# Designing a minibinder against a Spongiibacteraceae thioesterase

The surface covered on this Spongiibacteraceae thioesterase includes an exposed strand and the face of a neighbouring helix. A 63-residue minibinder lies across both. All structures and changes in binding described here come from computation, not from measurement.

Target sequence: MATHWDYPQPFIITVAVDDQHIDELGHTNNRIYNDWCEQAAWAHSTELGLTGKDYREMKIAMAIHEANYHYLAPSFVGDNISVATWLTGCDGRLTMQRSFQMINNSTGQCLFRGSWQLVCINLSTNKPSRMPAAFIETYVPAVVV

Starting binder: MFILEEEIKDLEEIRKRYPGVYKANIYQDEYGDYIAMLFKKGSAYILPAKNSLEKLKRKILGE

A model of the two together, with the target as the first chain:
């Protein structure tokens, strides 16, 4: 079955490009795509059941260790964009991977692909820490690959 | 990081504009700006607002 998405079962946010997003060249500033990745990831984790409140209360978080972003095509004011995210790996101990893809709903064109390598950290020490049971139970079943 | 500012309880009003929403929260981002996340199964509507929590609420609730 042909799809526009790289993986099954995306979590999707919908965003609109407006004047505030545009650089001096008339295109969406690349920083805005990075912001959309963070918004999508936060919304996805919240929908799965783990929020920033949970991270603060447990003093444990999944933190970005590495980010890779690929800006494939421009977008313009008035474009409507689907921002998809997936958990593409989780070892149940220390690391998790998240992937992103963005499609311009106005044109059907893929605008963006990205990925994060995430590491579980203790917020009190800022050092790597094993995932608590709540993280394992939430994130491992959500991995799509 | 997003800090929860408010949970919006009137989901029936929200659904008039945003079908399928089961949870609606307003957060403040690390820059102090507001963002609404209107959750539905497998997705969310994301609505930013500069400078005004009240403008964002009016947009969501249709006032």
């Amino acid at each position: 079955m042909a799809t526009h998405w790289d993986y099954p079962q995306p979590f999707i946010i919908t965003v609109a490009v407006d004047d505030q997003h545009i650089d001096e060249l008339g295109h969406t500033n690349n920083r805005i795509y990075n912001d959309w990745c963070e918004q999508a990831a936060w919304a996805h984790s919240t929908e799965l059941g783990l929020t920033g409140k949970d991270y603060r209360e447990m003093k444990i978080a999944m933190a970005i260790h590495e980010a890779n972003y690929h800006y494939l095509a421009p977008s313009f004011v008035g474009d409507n964009i689907s921002v998809a995210t997936w958990l593409t790996g989780c070892d149940g101990r220390l690391t998790m991977q998240r992937s992103f893809q963005m499609i311009n709903n106005s044109t059907g064109q893929c605008l963006f692909r990205g990925s994060w390598q995430l590491v579980c950290i203790n917020l009190s020490t800022n050092k790597p820490s094993r995932m608590p049971a709540a993280f394992i139970e939430t994130y491992v079943p959500a991995v799509v690959v | 990081m997003f800090i929860l500012e408010e949970e919006i309880k009137d989901l029936e009003e929200i659904r008039k504009r945003y079908p399928g929403v089961y949870k609606a929260n307003i957060y403040q981002d690390e820059y102090g700006d507001y963002i609404a996340m209107l959750f539905k199964k497998g997705s969310a509507y994301i609505l930013p607002a500069k400078n005004s929590l009240e403008k964002l609420k009016r947009k969501i609730l249709g006032e």

At the start, the binder's fourth strand pairs with the target strand at Ile12. Binder residues Phe2, Ile35, Met37 and Phe39 cover the target helix at Gln39, Trp42, Ala43 and Thr46. Every edit is to the binder, and each mutant is built from and compared with the best design so far.

## The rim beside the target helix

If we introduce Tyr27Phe + Lys41Val, does predicted binding go down? Yes, it drops. Binder Tyr27, on the second strand, grazes target Trp42 and Thr46, while Lys41, in a loop, brushes target Glu47. The mutant has no reliable placement on the target. Removing a hydroxyl or a positive charge near an acid could matter, but these light contacts do not explain the result.

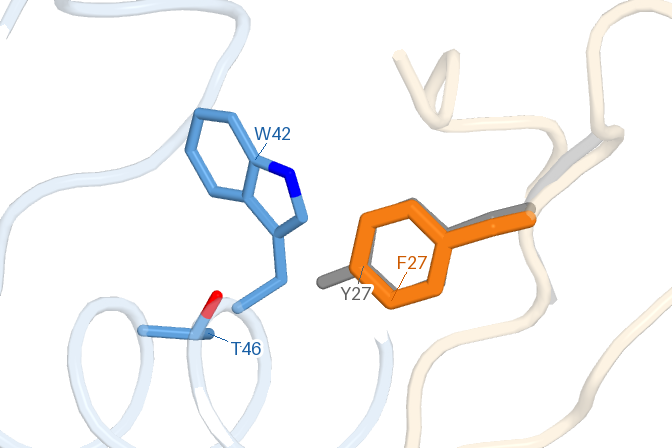
Tyr27Phe beside target Trp42 and Thr46, with the old side chain gray, the new one orange and target residues blue. Here and below, any dashes link polar atoms that lie close in one sampled model; a bond that most other predictions lack is treated as absent in the text.

Suppose we can afford only mutants with better predicted binding: does Lys40Arg + Tyr45Glu qualify? It does, and this becomes the best design so far. Arg40 keeps the lysine's charge and light touch on target Glu47. On the pairing strand, Glu45 just reaches target Thr14, where the tyrosine had no lasting contact. Binder Ile46 gains a backbone hydrogen bond to Thr14, and binder Phe2 and Met37 add packing on target Glu38 and Gln39, respectively. Closer strand pairing may explain the gain, though neither edit can be credited alone.

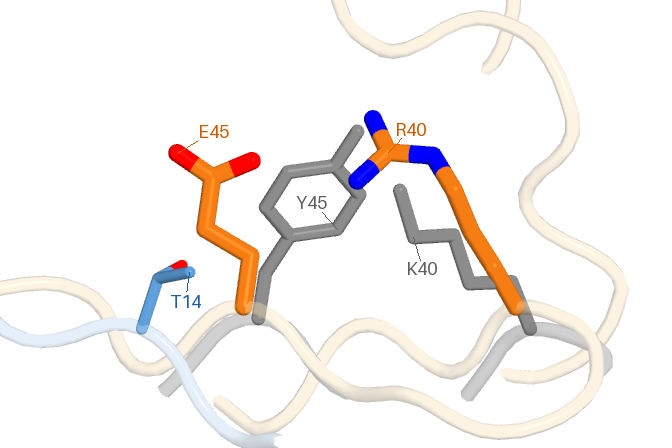
Lys40Arg + Tyr45Glu, shown with target Thr14.

Is Tyr22Met + Gly42Ser predicted to strengthen binding? No, binding gets weaker. Met22, on the second strand, gives up the tyrosine's slight contact with target Glu47. In the loop, Ser42 keeps the glycine's backbone bond to target Ile12 but loses the one to Glu47. The recently gained packing by binder Phe2 and Met37 also goes, and new contacts with target Arg56 and Glu47 apparently do not compensate.

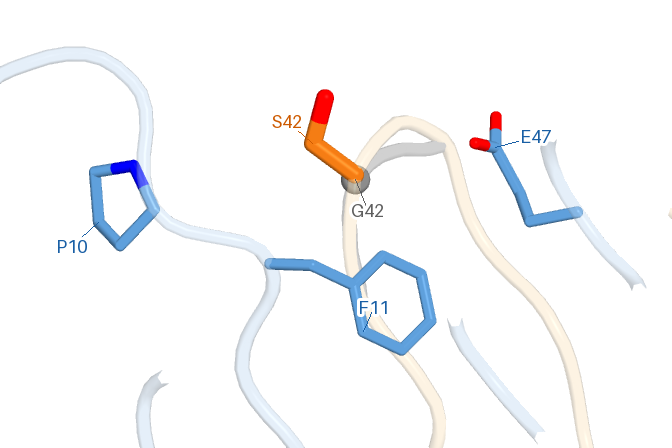
Gly42Ser near target Pro10, Phe11 and Glu47.

Does Phe2Ile lower predicted binding? No, it holds about steady, and the edit is not kept. Near the binder's N-terminus, Phe2 lies against target Glu38, Gln39 and Trp42, whereas the smaller isoleucine only skims Trp42. The contacts do not explain why this loss costs so little.

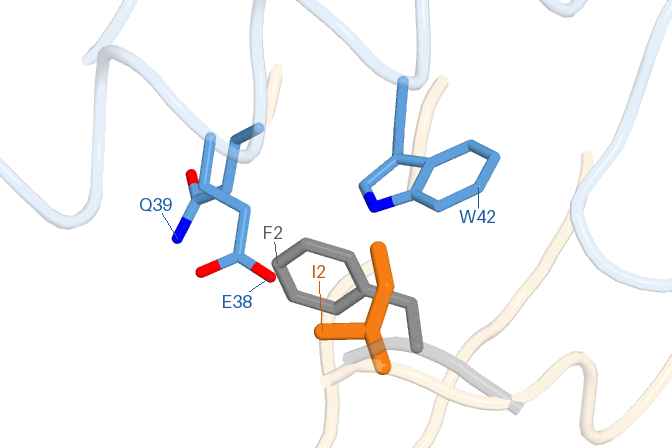
Phe2Ile beside target Glu38, Gln39 and Trp42.

## The pairing strand and its surroundings

Does Ala44Asp + Ile46Trp make the cut for improved predicted binding? It does not: binding falls sharply, with no dependable pose. Binder Ala44 sits against target Phe11 and makes backbone bonds to Ile12 and Thr14. Binder Ile46 rests on target Ile13 and Val15. A charge or a bulky ring in this close, greasy seam could plausibly force the strands apart.

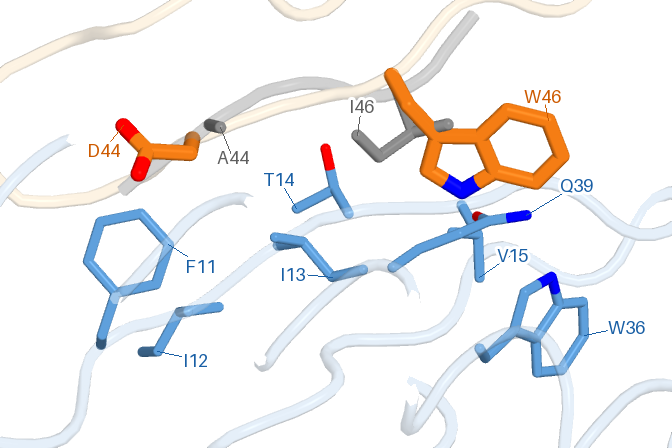
Ala44Asp + Ile46Trp laid onto the earlier design's pose, with target Phe11 through Val15, Trp36 and Gln39.

Should we expect Gly42Asn + Pro48Tyr to strengthen binding? Yes, predicted binding rises, and both edits carry forward. Asn42 retains the backbone bond to target Ile12, though not the one to Glu47. Farther along the strand, Pro48 only grazed target Asp18, while Tyr48 also brushes Gln20 and His21. Binder Lys59 gains a salt bridge to Asp18, and Ala44 loses its packing on target Phe11. The tyrosine's reach may help, but this pair does not isolate it.

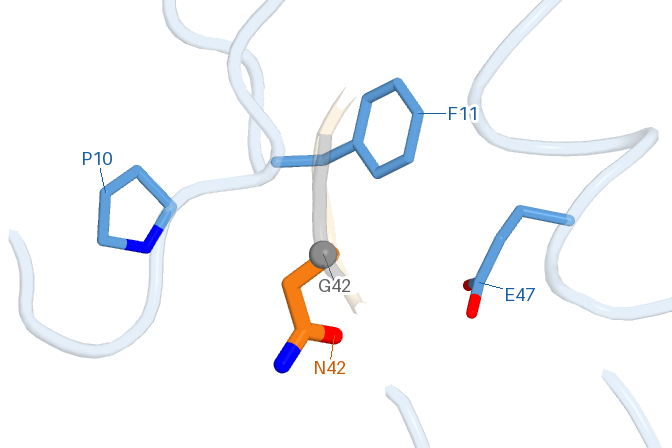
Gly42Asn near target Pro10, Phe11 and Glu47.

With Asn42Ser + Lys50Thr, does modelled binding go down? Yes, steeply, and the binder's position becomes uncertain. Before the edits, Asn42 bonds to target Ile12 through its backbone, and Lys50, on the fourth strand, lies against target Gln20. An earlier mutant with Ser42 still docked, which casts some suspicion on shortening Lys50, although the backgrounds differ.

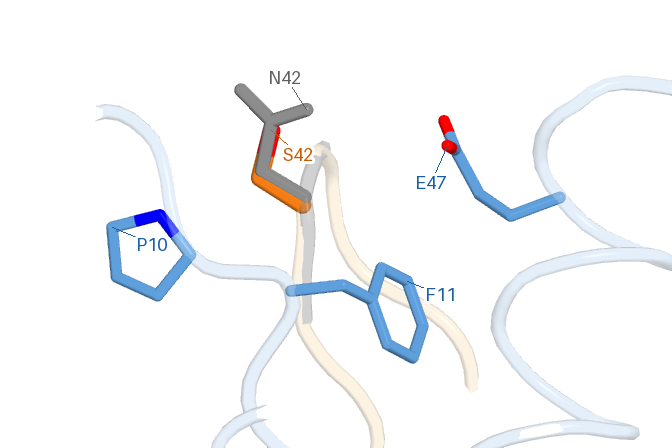
Asn42Ser with target Pro10, Phe11 and Glu47.

## The helix face and the outer contacts

Does Ile35Tyr + Phe39Tyr earn a place by improving predicted binding? No, binding is much weaker. Both positions are on the binder's third strand. Tyr35 still meets target Gln39, and Tyr39 adds target Glu47 to the phenylalanine's contacts with Ala43 and Thr46. Binder Phe2 slips off target Glu38. Extra bulk or poorly satisfied hydroxyls may be responsible, but the contacts alone do not account for so large a drop.

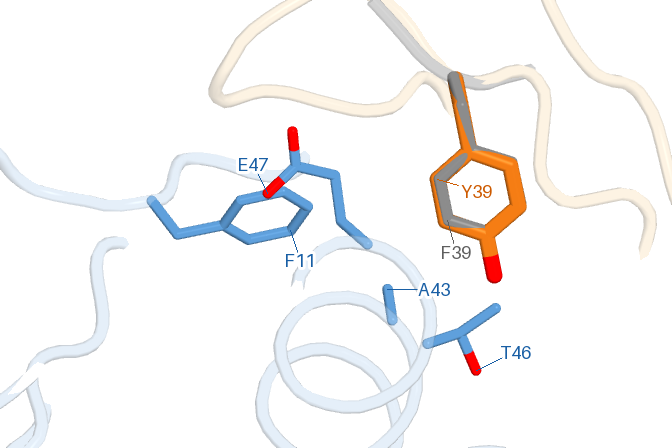
Phe39Tyr among target Phe11, Ala43, Thr46 and Glu47.

Does Phe2Ile, made in the present background, strengthen predicted binding? No, it weakens it greatly. Isoleucine holds on to target Trp42 but leaves Glu38 and Gln39. Binder Met37 also loses Trp42, and the salt bridge from binder Lys59 to target Asp18 breaks. The same edit was neutral earlier, so its cost appears to depend on the rest of the design.

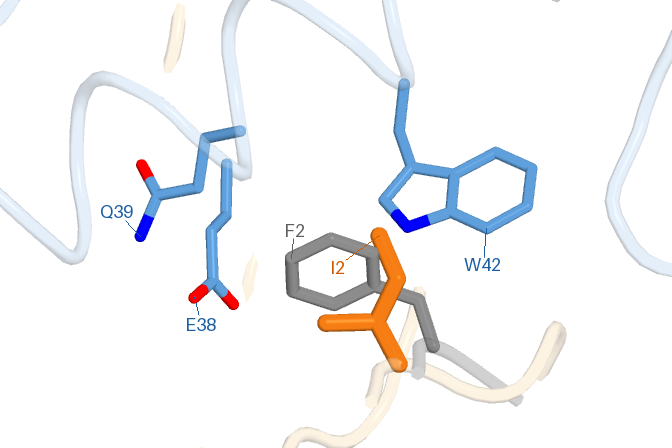
Phe2Ile with target Glu38, Gln39 and Trp42.

If we make Glu45Asp + Lys59Ser, is binding expected to fall? Yes, by a wide margin. Glu45 now packs against target Thr14, which the shorter aspartate scarcely reaches. Ser59, on the binder's second helix, cannot replace the lysine's salt bridge to target Asp18, and binder Lys50 comes away from target Gln20. Either shortened side chain could contribute.

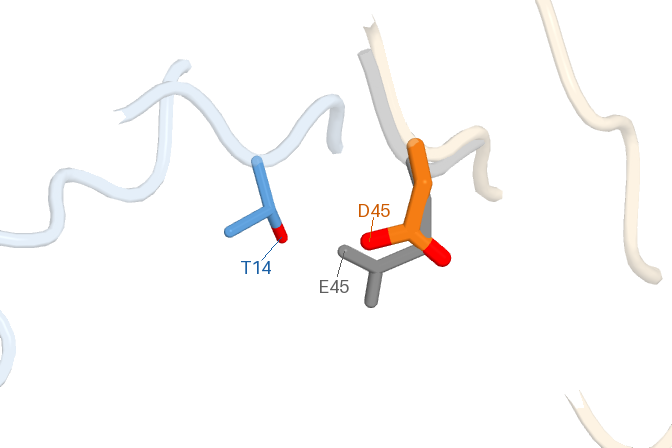
Glu45Asp beside target Thr14.

## The far end of the pairing strand

Does Ala49Gly meet our requirement of better predicted binding? It does, and it joins the best design so far. Neither residue at binder position 49 makes steady contact with the target. Next door, however, Tyr48 now packs on target Val15 and hydrogen-bonds to Trp36 and Gln39, while the binder's Lys59 salt bridge disappears. Glycine's backbone freedom probably lets the tyrosine settle in.

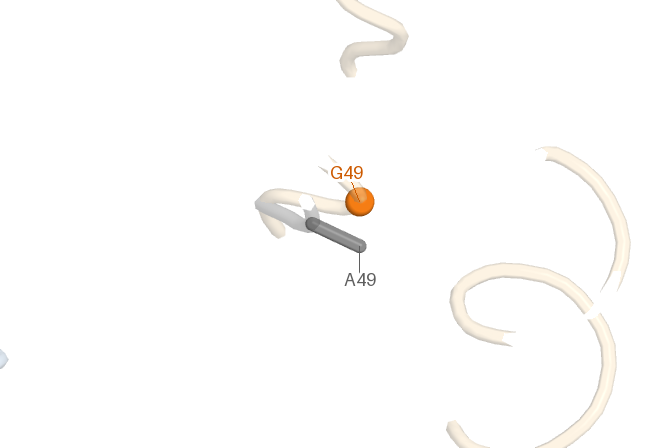
Ala49Gly, with no target residue close enough to be drawn.

Is Tyr22Phe + Tyr48Ile computed to bind more strongly? No, it binds far more weakly. Phe22 loses a faint contact with target Glu47. Ile48 merely grazes target Gln39, giving up the tyrosine's packing on Val15 and His21 and its hydrogen bonds. Binder Met1 also leaves target Trp42, though Ala44 regains target Phe11. Position 48 is the likelier cause, since isoleucine has neither the reach nor the hydroxyl.

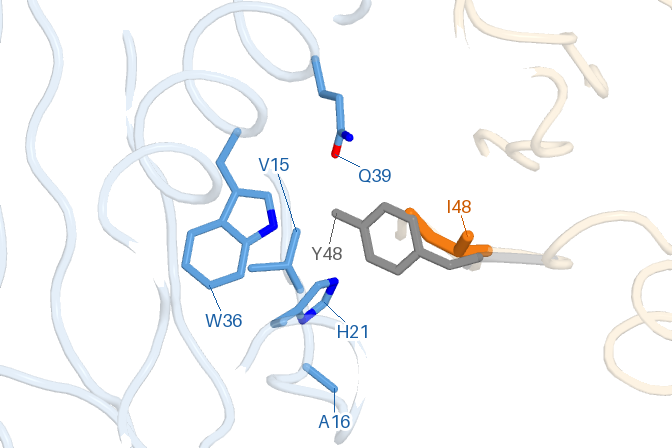
Tyr48Ile among target Val15, Ala16, His21, Trp36 and Gln39.

## The N-terminus and the central seam

Does predicted binding drop with Phe2Asp + Lys23Glu? Yes, heavily. Asp2 keeps only target Trp42 from the phenylalanine's contacts and brings a negative charge near Glu38. On the second strand, Glu23 loses the lysine's light touch on target Thr46. A backbone bond from binder Asn42 to target Glu47, present in the best design so far, also goes. Added acids probably suit this acidic helix poorly.

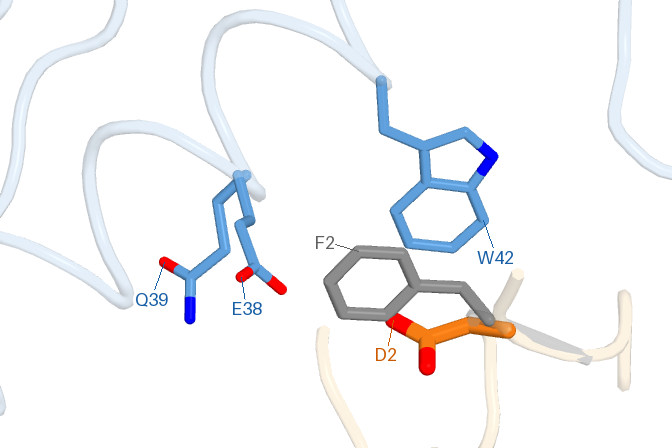
Phe2Asp near target Glu38, Gln39 and Trp42.

Would Phe2Ser pass a screen for improved predicted binding? It would not, because binding goes down. The small, polar serine makes no lasting contact where the ring covered target Glu38, Gln39 and Trp42. This lone edit supports the value of the ring's packing.

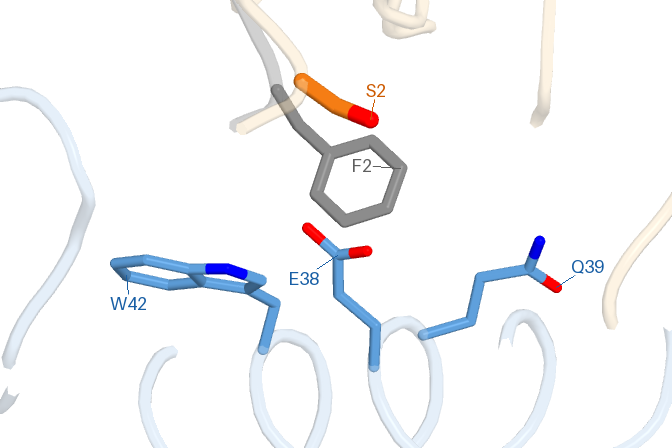
Phe2Ser with target Glu38, Gln39 and Trp42.

Does Met37Glu + Ala44Ile tighten modelled binding? No, binding is far weaker and no convincing pose emerges. Binder Met37 covered target Trp42 and Ala43, a nonpolar patch ill suited to a charge. Binder Ala44 paired with target Ile12 and Thr14, where a branched side chain may not fit. Either edit could be disruptive.

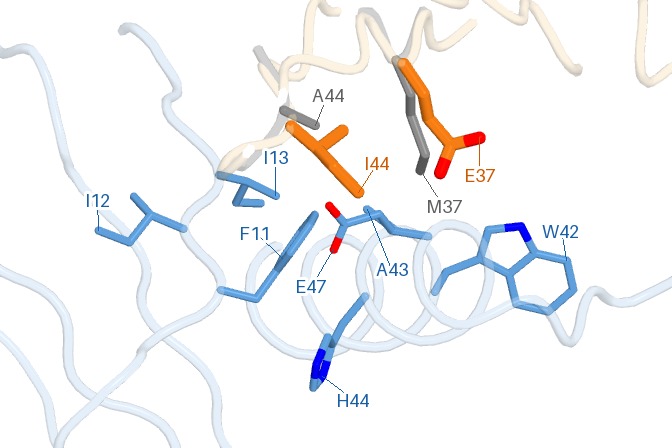
Met37Glu + Ala44Ile laid onto the earlier design's pose, with target Phe11, Ile12, Ile13, Trp42, Ala43, His44 and Glu47.

If we introduce Ala44Val + Lys55Glu, does predicted binding suffer? Yes, severely, again without a trustworthy pose. Lys55, on the binder's second helix, had no steady target contact, whereas Ala44 sits within the strand pairing. Aspartate, isoleucine and valine at position 44 all accompany a lost pose. This suggests there is little room, although each came with a second edit.

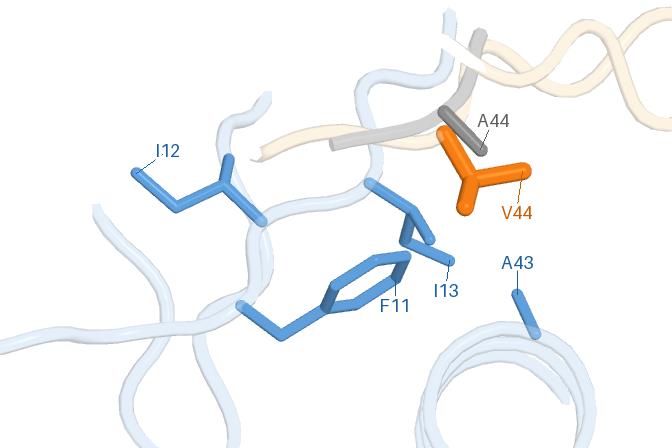
Ala44Val laid onto the earlier design's pose, with target Phe11, Ile12, Ile13 and Ala43.

Does Phe2Trp qualify as a predicted improvement? It does not, as binding falls a long way. Trp2 keeps target Gln39 and gains a backbone hydrogen bond to Arg56, but leaves Glu38 and Trp42. Binder Met1 and Ile35 lose their packing on the helix too, so the larger ring seems to unsettle its neighbours.

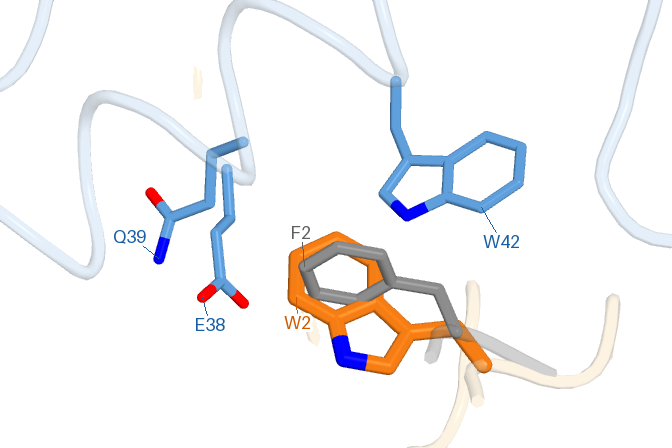
Phe2Trp beside target Glu38, Gln39 and Trp42.

Is Ser43Tyr expected to strengthen binding? No, predicted binding is much weaker. On the pairing strand, Tyr43 keeps the serine's contact with target Ile12 and adds packing and a hydrogen bond at Thr14. Binder Ala44 also regains target Phe11. These gains leave the drop unexplained, and they show that more contact need not mean a better design.

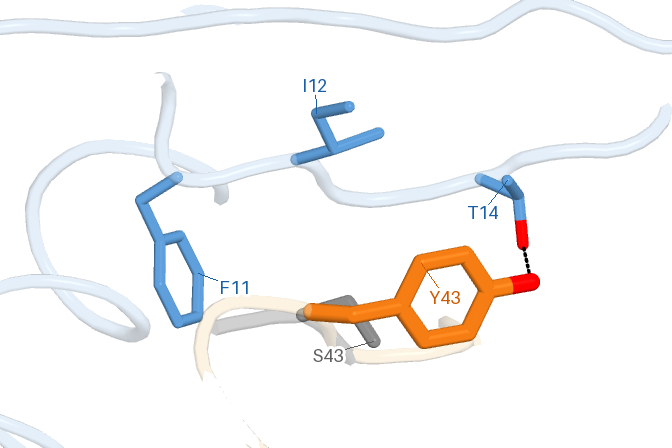
Ser43Tyr with target Phe11, Ile12 and Thr14.

## The whole interface

The best design overall carries Lys40Arg + Gly42Asn + Tyr45Glu + Pro48Tyr + Ala49Gly. It is predicted to bind far better than the start, and its interface is modelled with confidence.

Final binder: MFILEEEIKDLEEIRKRYPGVYKANIYQDEYGDYIAMLFRKNSAEILYGKNSLEKLKRKILGE

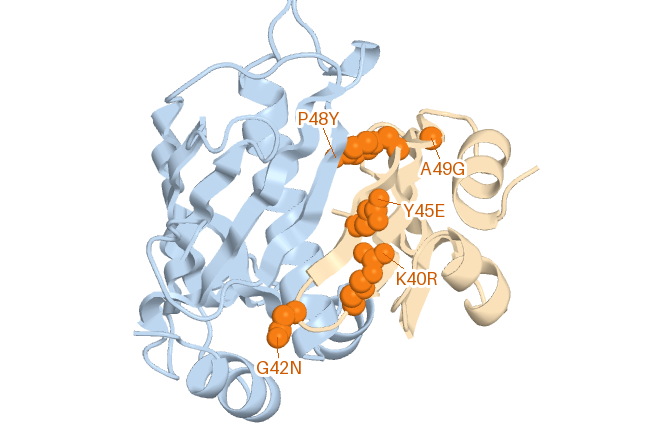
The final complex, with the target pale blue, the binder pale orange and side chains that differ from the start as orange spheres.

Along the target strand, the predictions favor backbone pairing from binder positions 42, 44 and 46 to target Ile12 and Thr14. They favor small residues at 43 and 44, isoleucine at 46 against target Ile13 and Val15, and probably glutamate at 45. At the far end, they favor Tyr48 bonding to target Trp36 and Gln39, with flexible Gly49 beside it and the long Lys50 reaching target Gln20.

Over the target helix, the predictions favor nonpolar cover from binder Phe2, Ile35, Met37 and Phe39, with Tyr27 alongside target Trp42. Phenylalanine is the safest choice tried at position 2. With the caution that many edits came in pairs, the predictions argue against bulk or charge in the strand seam, new acids facing the helix, and removing the ring and hydroxyl at position 48.